# Designing a minibinder for 4-carboxymuconolactone decarboxylase

How can a small helical protein cover exposed hydrophobic side chains while accommodating the charges beside them? That is the problem at this site on 4-carboxymuconolactone decarboxylase from an Acidobacteriota bacterium, where aromatic rings lie among lysine, arginine and glutamate side chains. Each structure and binding outcome here comes from computation, and none from measurement.

Target sequence, possibly one domain of the protein: MTDEEHFEKGLTMLRTMVGDAEADRIRHGWRDMSPDLERFILEFVAGRIWTRSTLDLKTRSLSTIAVLMALGRTSALELNVRMALGNGATKEEIFEVMLHMAPYAGFPAVWDGMKIASRIFSEGRTP

Starting binder: SEKEAVRRMMKVLFPEFGPELGREMSEEFEEFMEENEDVDDDAEFYEELLKFFDFLDELIEENQ

Backbone model:
């Protein structure tokens, strides 16, 4: 599979998870920082990693949320909460993952993560 | 229901703030839930919940 094929597969993946309008907003933000950044994320992250079948997309999303919350990566966490909903995770499952991390990430990280998730849930979007 | 799920999560989290603050947060949360009992739209409920979290952040700061 060529780099271009991975890029298109990654873009399709992103659009499927968050919808066309949101995907365009996100990828254009990456492109504005650097066209190479947009290509790397869509070709590699989305196109080569997230397309792997060993873990289903819901499991990948929930795992990603856990680490981003623990590291305090607020912007990436917002995106990945949207993606988790698009990949079939329920709001309850997302909160449960965050709560599950309390012994490992600490309650302040969990508190911040739940506030971020609540903001996304308040938007009324359902993938 | 979304409200029941949120209630269960808060029940686990609030005690971790300690016996005094946790109890106060729980009491405020139950009042919040009662005041929003009639909110049927999930997005509207989470919008109100986010405002309530901002209130709790203020409460947490005052007790630190």

The 64-residue binder meets the target mainly through its helices 1 and 3. Below, residues numbered up to 64 are the binder's, and those from 91 upward are the target's. Each round alters the incumbent, the best design so far, and is compared with it.

## Helix 3 and its partners on helix 1

Q: Leu50 rests against the target's Lys115 and Arg119. What does L50G do?

A: It is predicted to be tolerated, ranking about level, and the incumbent stays. Gly50 makes no steady contact, while Phe53 picks up Ser118. The leucine side chain appears dispensable.

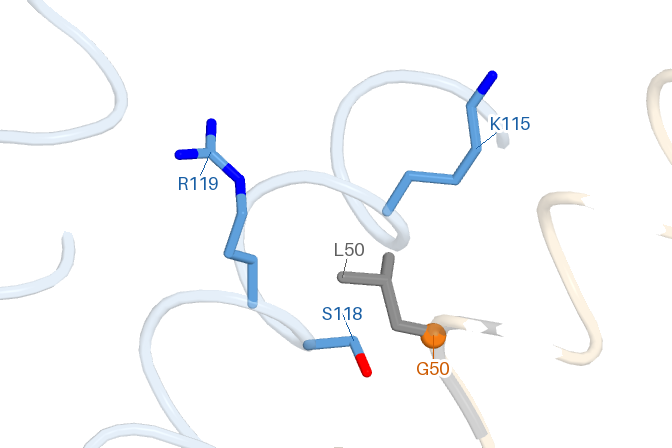
L50G near Lys115, Ser118 and Arg119, with the old side chain gray, the new one orange and the target's residues blue. Only one of the repeated predictions is pictured each time, with dashes for its possible hydrogen bonds; the text follows the consensus of the predictions, so the two can differ.

Q: Phe17 and Phe53 both lie against Trp111, and Phe53 also meets Lys115. How does F17V/F53R fare?

A: The predicted effect is strongly negative, and the model cannot place the binder reliably. Shrinking one hydrophobic partner of Trp111 and putting a positive charge beside Lys115 could each contribute.

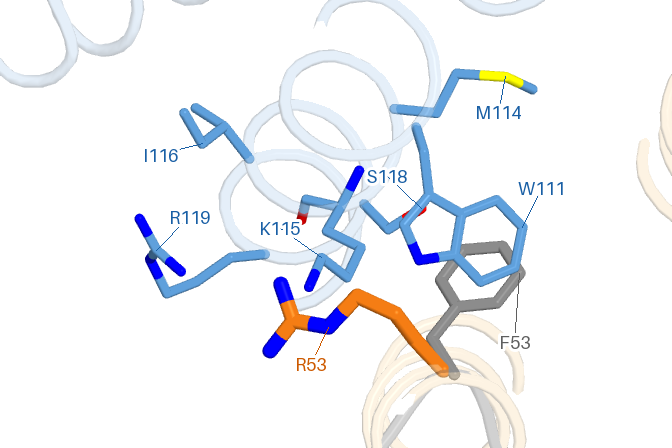
F53R, overlaid on the earlier design's pose, near Trp111, Met114 and Lys115.

Q: Tyr46 covers Lys91, Phe95, Ser118, Phe121 and Ser122. Asp57 hydrogen-bonds to Trp111 and forms a salt bridge with Lys115. What follows from Y46E/D57V?

A: The variant is far less likely to bind, by the model, and has no dependable pose. Glutamate probably suits the aromatic patch poorly, and valine cannot make aspartate's polar bonds.

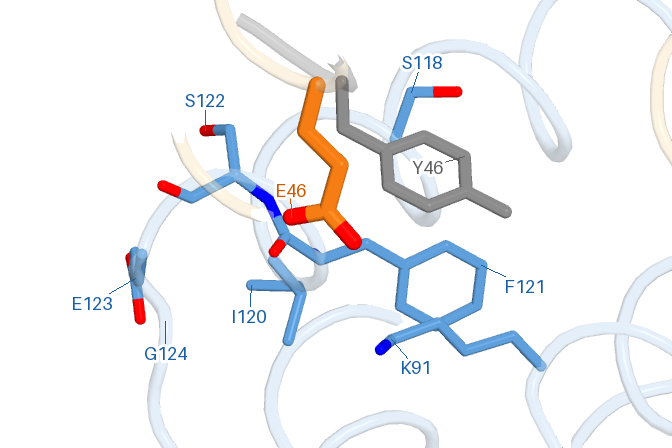
Y46E, overlaid on the earlier design's pose, near Lys91, Phe121 and Ser122.

Q: Glu16 leans on Phe107, and Phe53 on Trp111 and Lys115. What about E16M/F53M?

A: The pair is predicted to be highly advantageous and becomes the incumbent. Met16 adds Ala102 to its contacts, and Met53 adds Met114. Flexible nonpolar chains plausibly follow this surface better, although the credit cannot be divided between them.

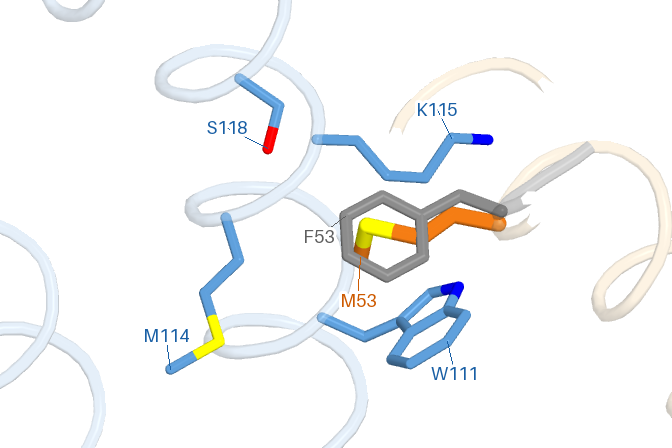
F53M beside Trp111, Met114 and Lys115.

## Around Trp111

Q: Leu13 touches Trp111 and Met114, Phe14 touches Trp111, and Asp54 pairs with Lys115. What does L13Q/F14Y/D54Q bring?

A: The model predicts severe damage. Gln13 meets Phe107 and Trp111 but leaves Met114, and neither Tyr14 nor Gln54 holds a steady contact. Added polarity on a hydrophobic face and the lost salt bridge may both matter.

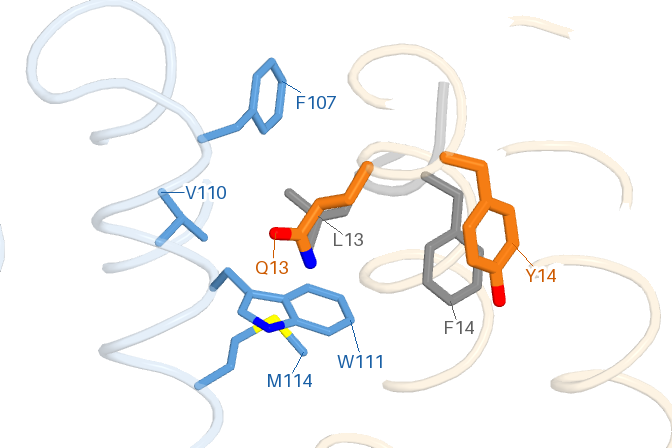
L13Q and F14Y near Phe107, Trp111 and Met114.

Q: Leu13 sits on Trp111 and Met114, Phe17 on Phe107 and Trp111, and Asp57 bonds to Trp111 and Lys115. How does L13Y/F17W/D57Q compare?

A: Predicted binding is much less likely, with no trustworthy pose. The larger rings may crowd each other, and glutamine lacks the charge that complements Lys115.

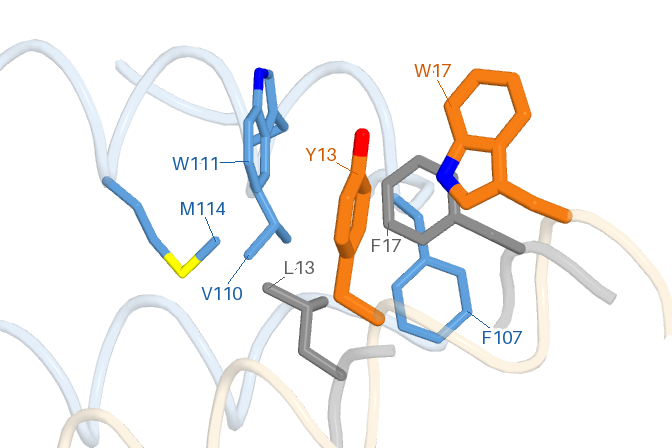
L13Y and F17W near Phe107, Val110 and Trp111.

Q: Phe14 contacts Trp111, Leu49 grazes Ser118, and Met53 spans Trp111, Met114 and Lys115. What happens with F14L/L49F/M53F?

A: The predicted effect is negative. All three positions keep their partners, so their contacts explain little. Elsewhere Met16 loses Ala102 and Val6 loses Phe95, suggesting a small shift of helix 1.

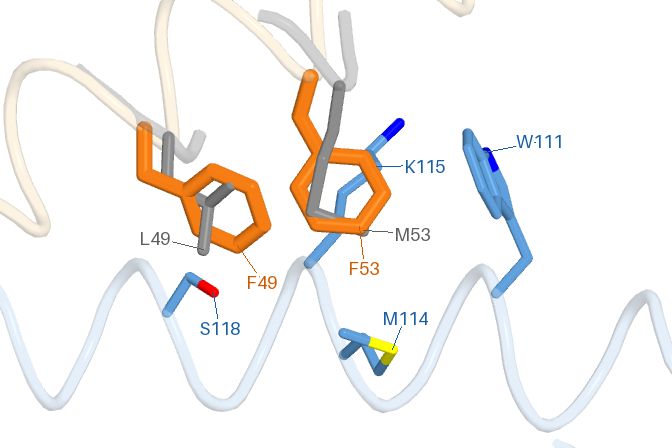
M53F and L49F near Trp111, Met114 and Ser118.

Q: Arg8 pairs with Glu92, Phe17 lies on Phe107 and Trp111, and Met53 meets Trp111, Met114 and Lys115. What does R8G/F17I/M53P do?

A: It is predicted to be very damaging, and no convincing complex emerges. Proline interrupts a helix's backbone hydrogen bonds and glycine loosens helices, so the fold itself may suffer, besides losing the ring at 17.

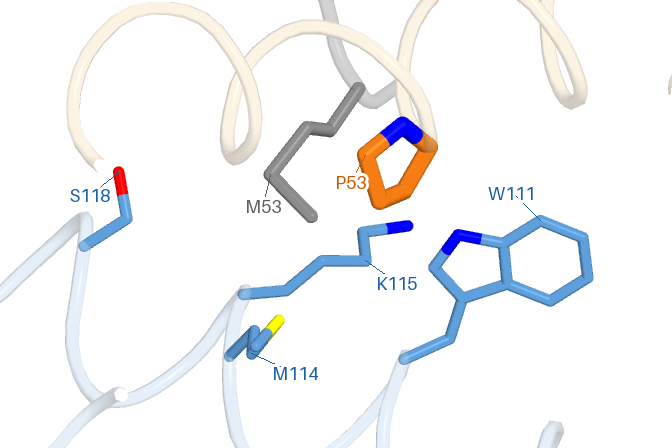
M53P near Trp111, Met114 and Lys115.

## The aromatic patch and the charged edges

Q: In the incumbent, Tyr46 touches Lys91, Phe95, Phe121 and Ser122. What is the effect of Y46W?

A: This design is more likely to bind, by the model, and takes over as incumbent. Trp46 keeps those partners and also reaches Ser118, while Leu49 gains Phe95 and Asp42 pairs with Lys91. The broader indole ring probably covers the patch more fully.

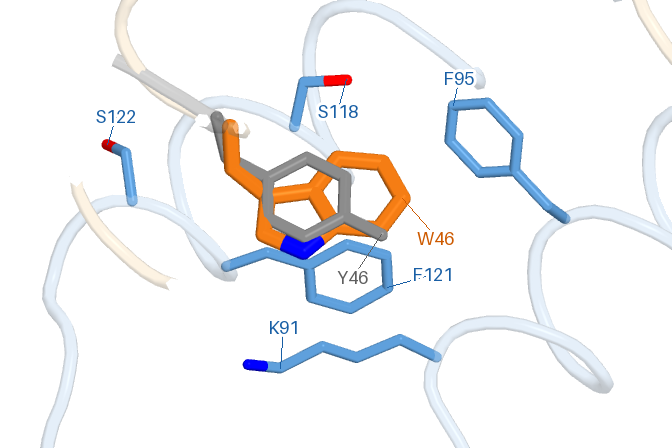
Y46W among Lys91, Phe95, Ser118, Phe121 and Ser122.

Q: Asp57 links to Trp111 and Lys115. How does D57E, one carbon longer, perform?

A: The change is predicted to be damaging. Glu57 keeps both the hydrogen bond and the salt bridge, but comes close to the target's Asp112. Repulsion between the two acids is a likely cost of the extra reach.

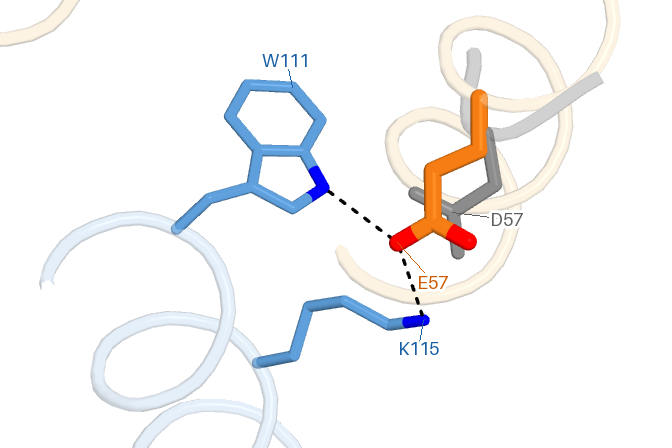
D57E beside Trp111 and Lys115.

Q: Glu2 brushes Lys91, Asp42 forms a salt bridge with it, and Ala43 rests on Ser122. What comes of E2D/D42E/A43R?

A: By the model, binding becomes less likely. Asp2 and Glu42 both pair with Lys91, and Arg43 extends to Glu123 and Gly124. However, Leu13 leaves Val110 and Leu49 leaves Phe95, so gains at the rim may come at the expense of central packing.

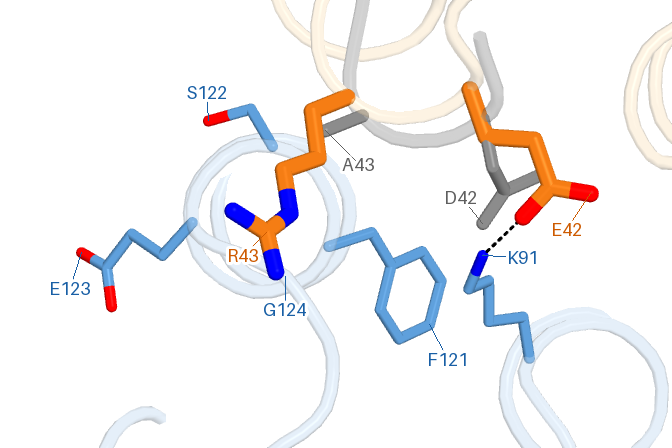
A43R and D42E near Lys91, Ser122, Glu123 and Gly124.

Q: Glu2 makes only glancing contact with Lys91. What does E2A do alone?

A: Its predicted effect is negative. Ala2 just grazes Glu92, and Met9 loses that residue. The contacts say little about why, though an acid may attract Lys91 even without a close pairing.

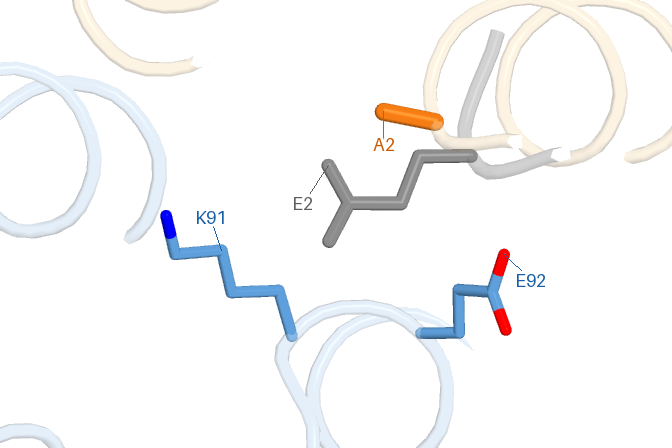
E2A near Lys91 and Glu92.

## Facing Ser118 and Lys115

Q: Met16 covers Ala102 and Phe107, and Met53 covers Trp111, Met114 and Lys115. How does M16E/M53Y fare?

A: The combination is predicted to be damaging. Glu16 retains only Phe107, while Tyr53 hydrogen-bonds to Ser118 but gives up Trp111. The new bond apparently does not repay the lost hydrophobic contact.

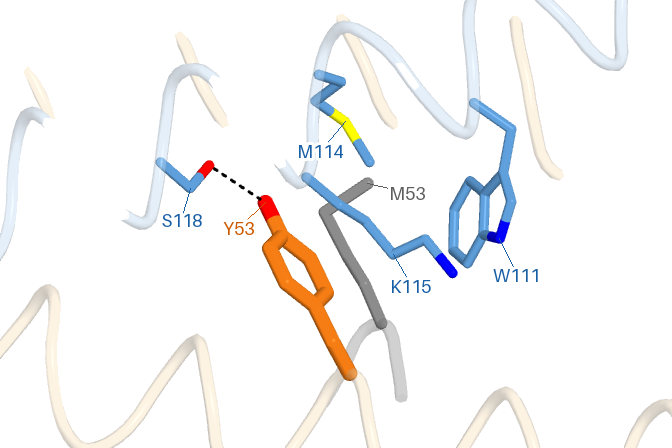
M53Y near Trp111, Met114, Lys115 and Ser118.

Q: Leu49 now lies against Phe95. What follows from L49H?

A: This single change makes binding far less likely, by the model. His49 still meets Phe95 and hydrogen-bonds to Ser118, but Met16 loses Ala102 and Phe17 loses Phe107. A polar ring may be costly to bury here and may disturb how the helices sit.

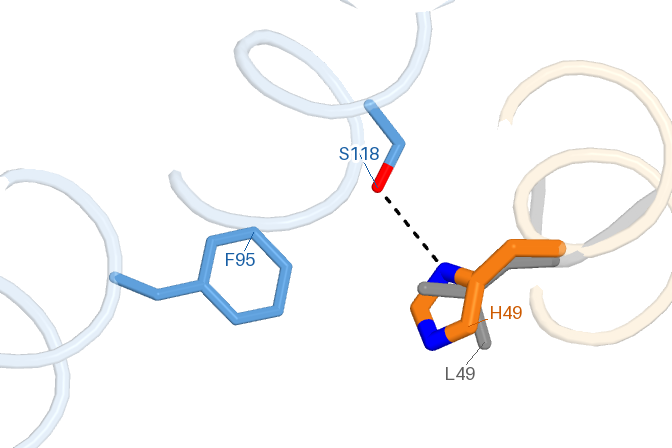
L49H beside Phe95 and Ser118.

Q: Leu50 touches Lys115 and Arg119, Asp54 pairs with Lys115, and Ile60 meets Trp111. What about L50A/D54S/I60V?

A: The predicted effect is negative. Ala50 contacts Ser118 and Arg119, Ser54 hardly reaches Lys115, and Val60 slips off Trp111. Since glycine at 50 is tolerated earlier, the changes at 54 and 60 are the likelier causes.

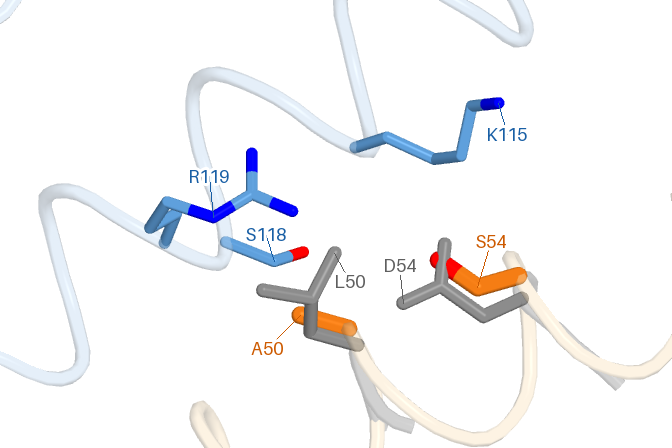
L50A and D54S near Lys115, Ser118 and Arg119.

Q: Met25, on helix 2, touches Trp111, Leu49 touches Phe95, and Asp57 bonds to Trp111 and Lys115. What does M25Q/L49I/D57T yield?

A: The model predicts heavy damage. Gln25 loses Trp111 and Ile49 loses Phe95. Thr57 hydrogen-bonds to both of aspartate's partners but cannot form a salt bridge. Thinner packing and the missing charge probably combine.

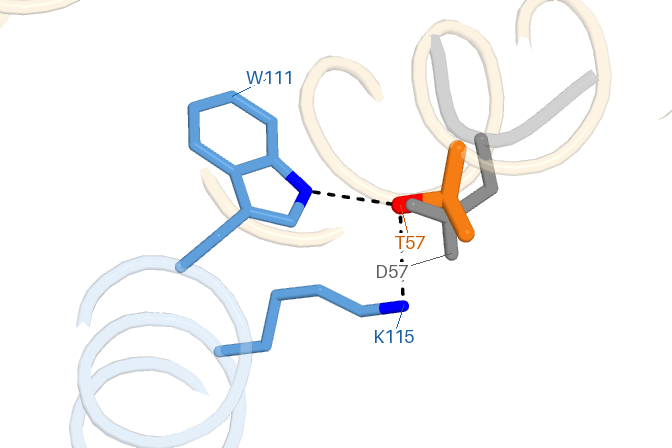
D57T beside Trp111 and Lys115.

## Along helix 1 and across to helix 3

Q: Leu13 nestles among Leu99, Val110, Trp111 and Met114, Asp42 pairs with Lys91, and Ile60 meets Trp111. How does L13F/D42E/I60R compare?

A: The variant is less likely to bind, by the model. Phe13 and Glu42 keep their partners, but Arg60 only skims Trp111. Met16 loses Ala102 and Phe17 loses Trp111, perhaps because the bulkier residue at 13 displaces them.

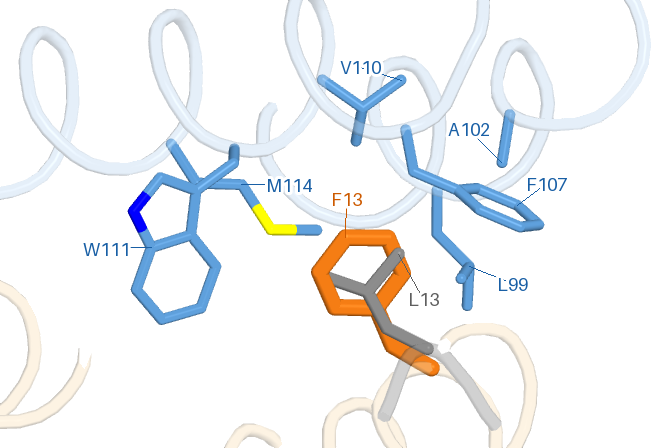
L13F among Leu99, Val110, Trp111 and Met114.

Q: Met9 spans Glu92, Phe95, Glu96 and Leu99, Trp46 covers the Phe95 and Phe121 patch, and Met53 meets Trp111, Met114 and Lys115. What happens with M9T/W46Y/M53F?

A: These changes are predicted to be damaging. Thr9 keeps only Leu99, Tyr46 loses Phe95 and Ser118, and Phe53 loses Met114. Undoing the tryptophan, which helps on its own, probably accounts for part of the decline.

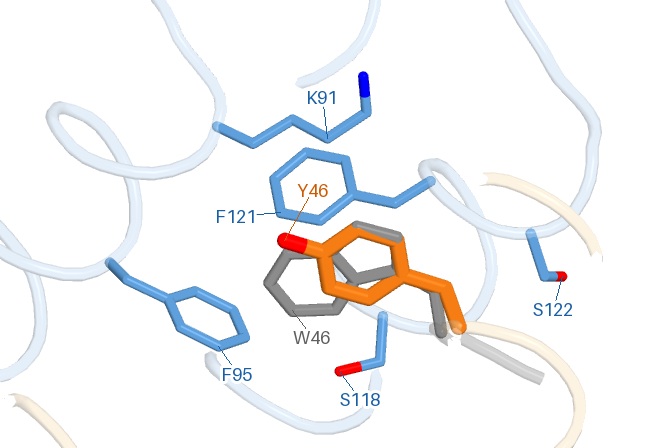
W46Y near Phe95, Ser118 and Phe121.

Q: Glu2 brushes Lys91, Met9 spans Glu92, Phe95, Glu96 and Leu99, and Leu50 touches Lys115 and Arg119. What does E2D/M9S/L50V do?

A: The predicted effect is positive, making this the incumbent. Asp2 forms a salt bridge with Lys91 as Asp42 lets go, Ser9 only grazes Phe95, Leu99 and Met114, and Val50 meets Ser118 and Arg119. Arg8 pairs with Glu92, and Met10 reaches Trp111. A smaller residue at 9 may let helix 1 resettle, but no change is isolated here, and both E2D and a small residue at 9 also appear in poorer combinations.

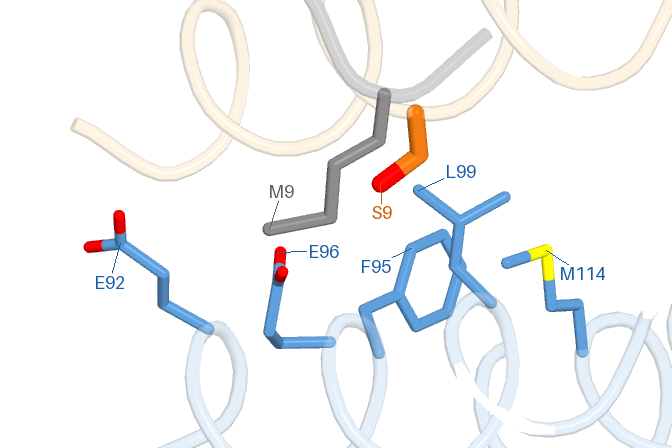
M9S near Phe95, Leu99 and Met114.

## What this target wants

The best design carries E2D/M9S/E16M/Y46W/L50V/F53M. By the model, it is far more likely to bind than the starting design, and its interface is predicted with confidence.

Final binder: SDKEAVRRSMKVLFPMFGPELGREMSEEFEEFMEENEDVDDDAEFWEELVKFMDFLDELIEENQ

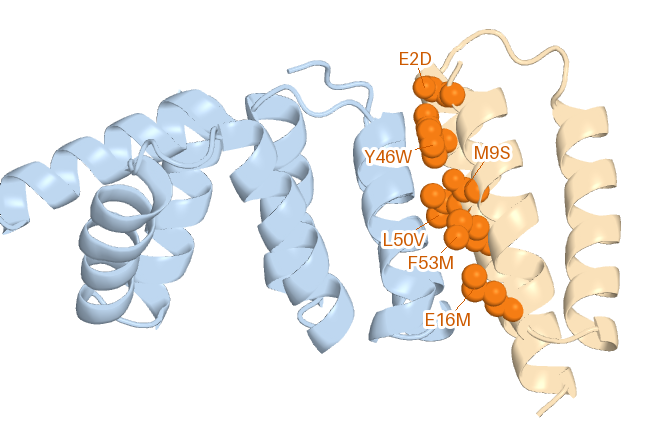
The final complex, with the target pale blue, the binder pale orange and side chains that differ from the start as orange spheres.

The predictions favor a hydrophobic collar around the target's Trp111 and Phe107, built from the binder's Leu13, Phe14, Met16, Phe17, Met25, Met53 and Ile60. Evidence for these comes from grouped changes, so individual preferences are uncertain. Single changes speak more clearly: tryptophan is favored over tyrosine at 46, against Phe95 and Phe121, and leucine over histidine at 49.

At the edges, the model prefers short aspartate at 57, serving both Trp111 and Lys115, and an acid at 2 near Lys91. Asp54 is probably worth keeping beside Lys115. Positions 9 and 50 can accept smaller side chains.

The predictions argue against polar or charged replacements in the collar, extra bulk at 13, proline within helix 3, and an acid long enough to approach Asp112. They also discourage trading hydrophobic packing for an added hydrogen bond to Ser118.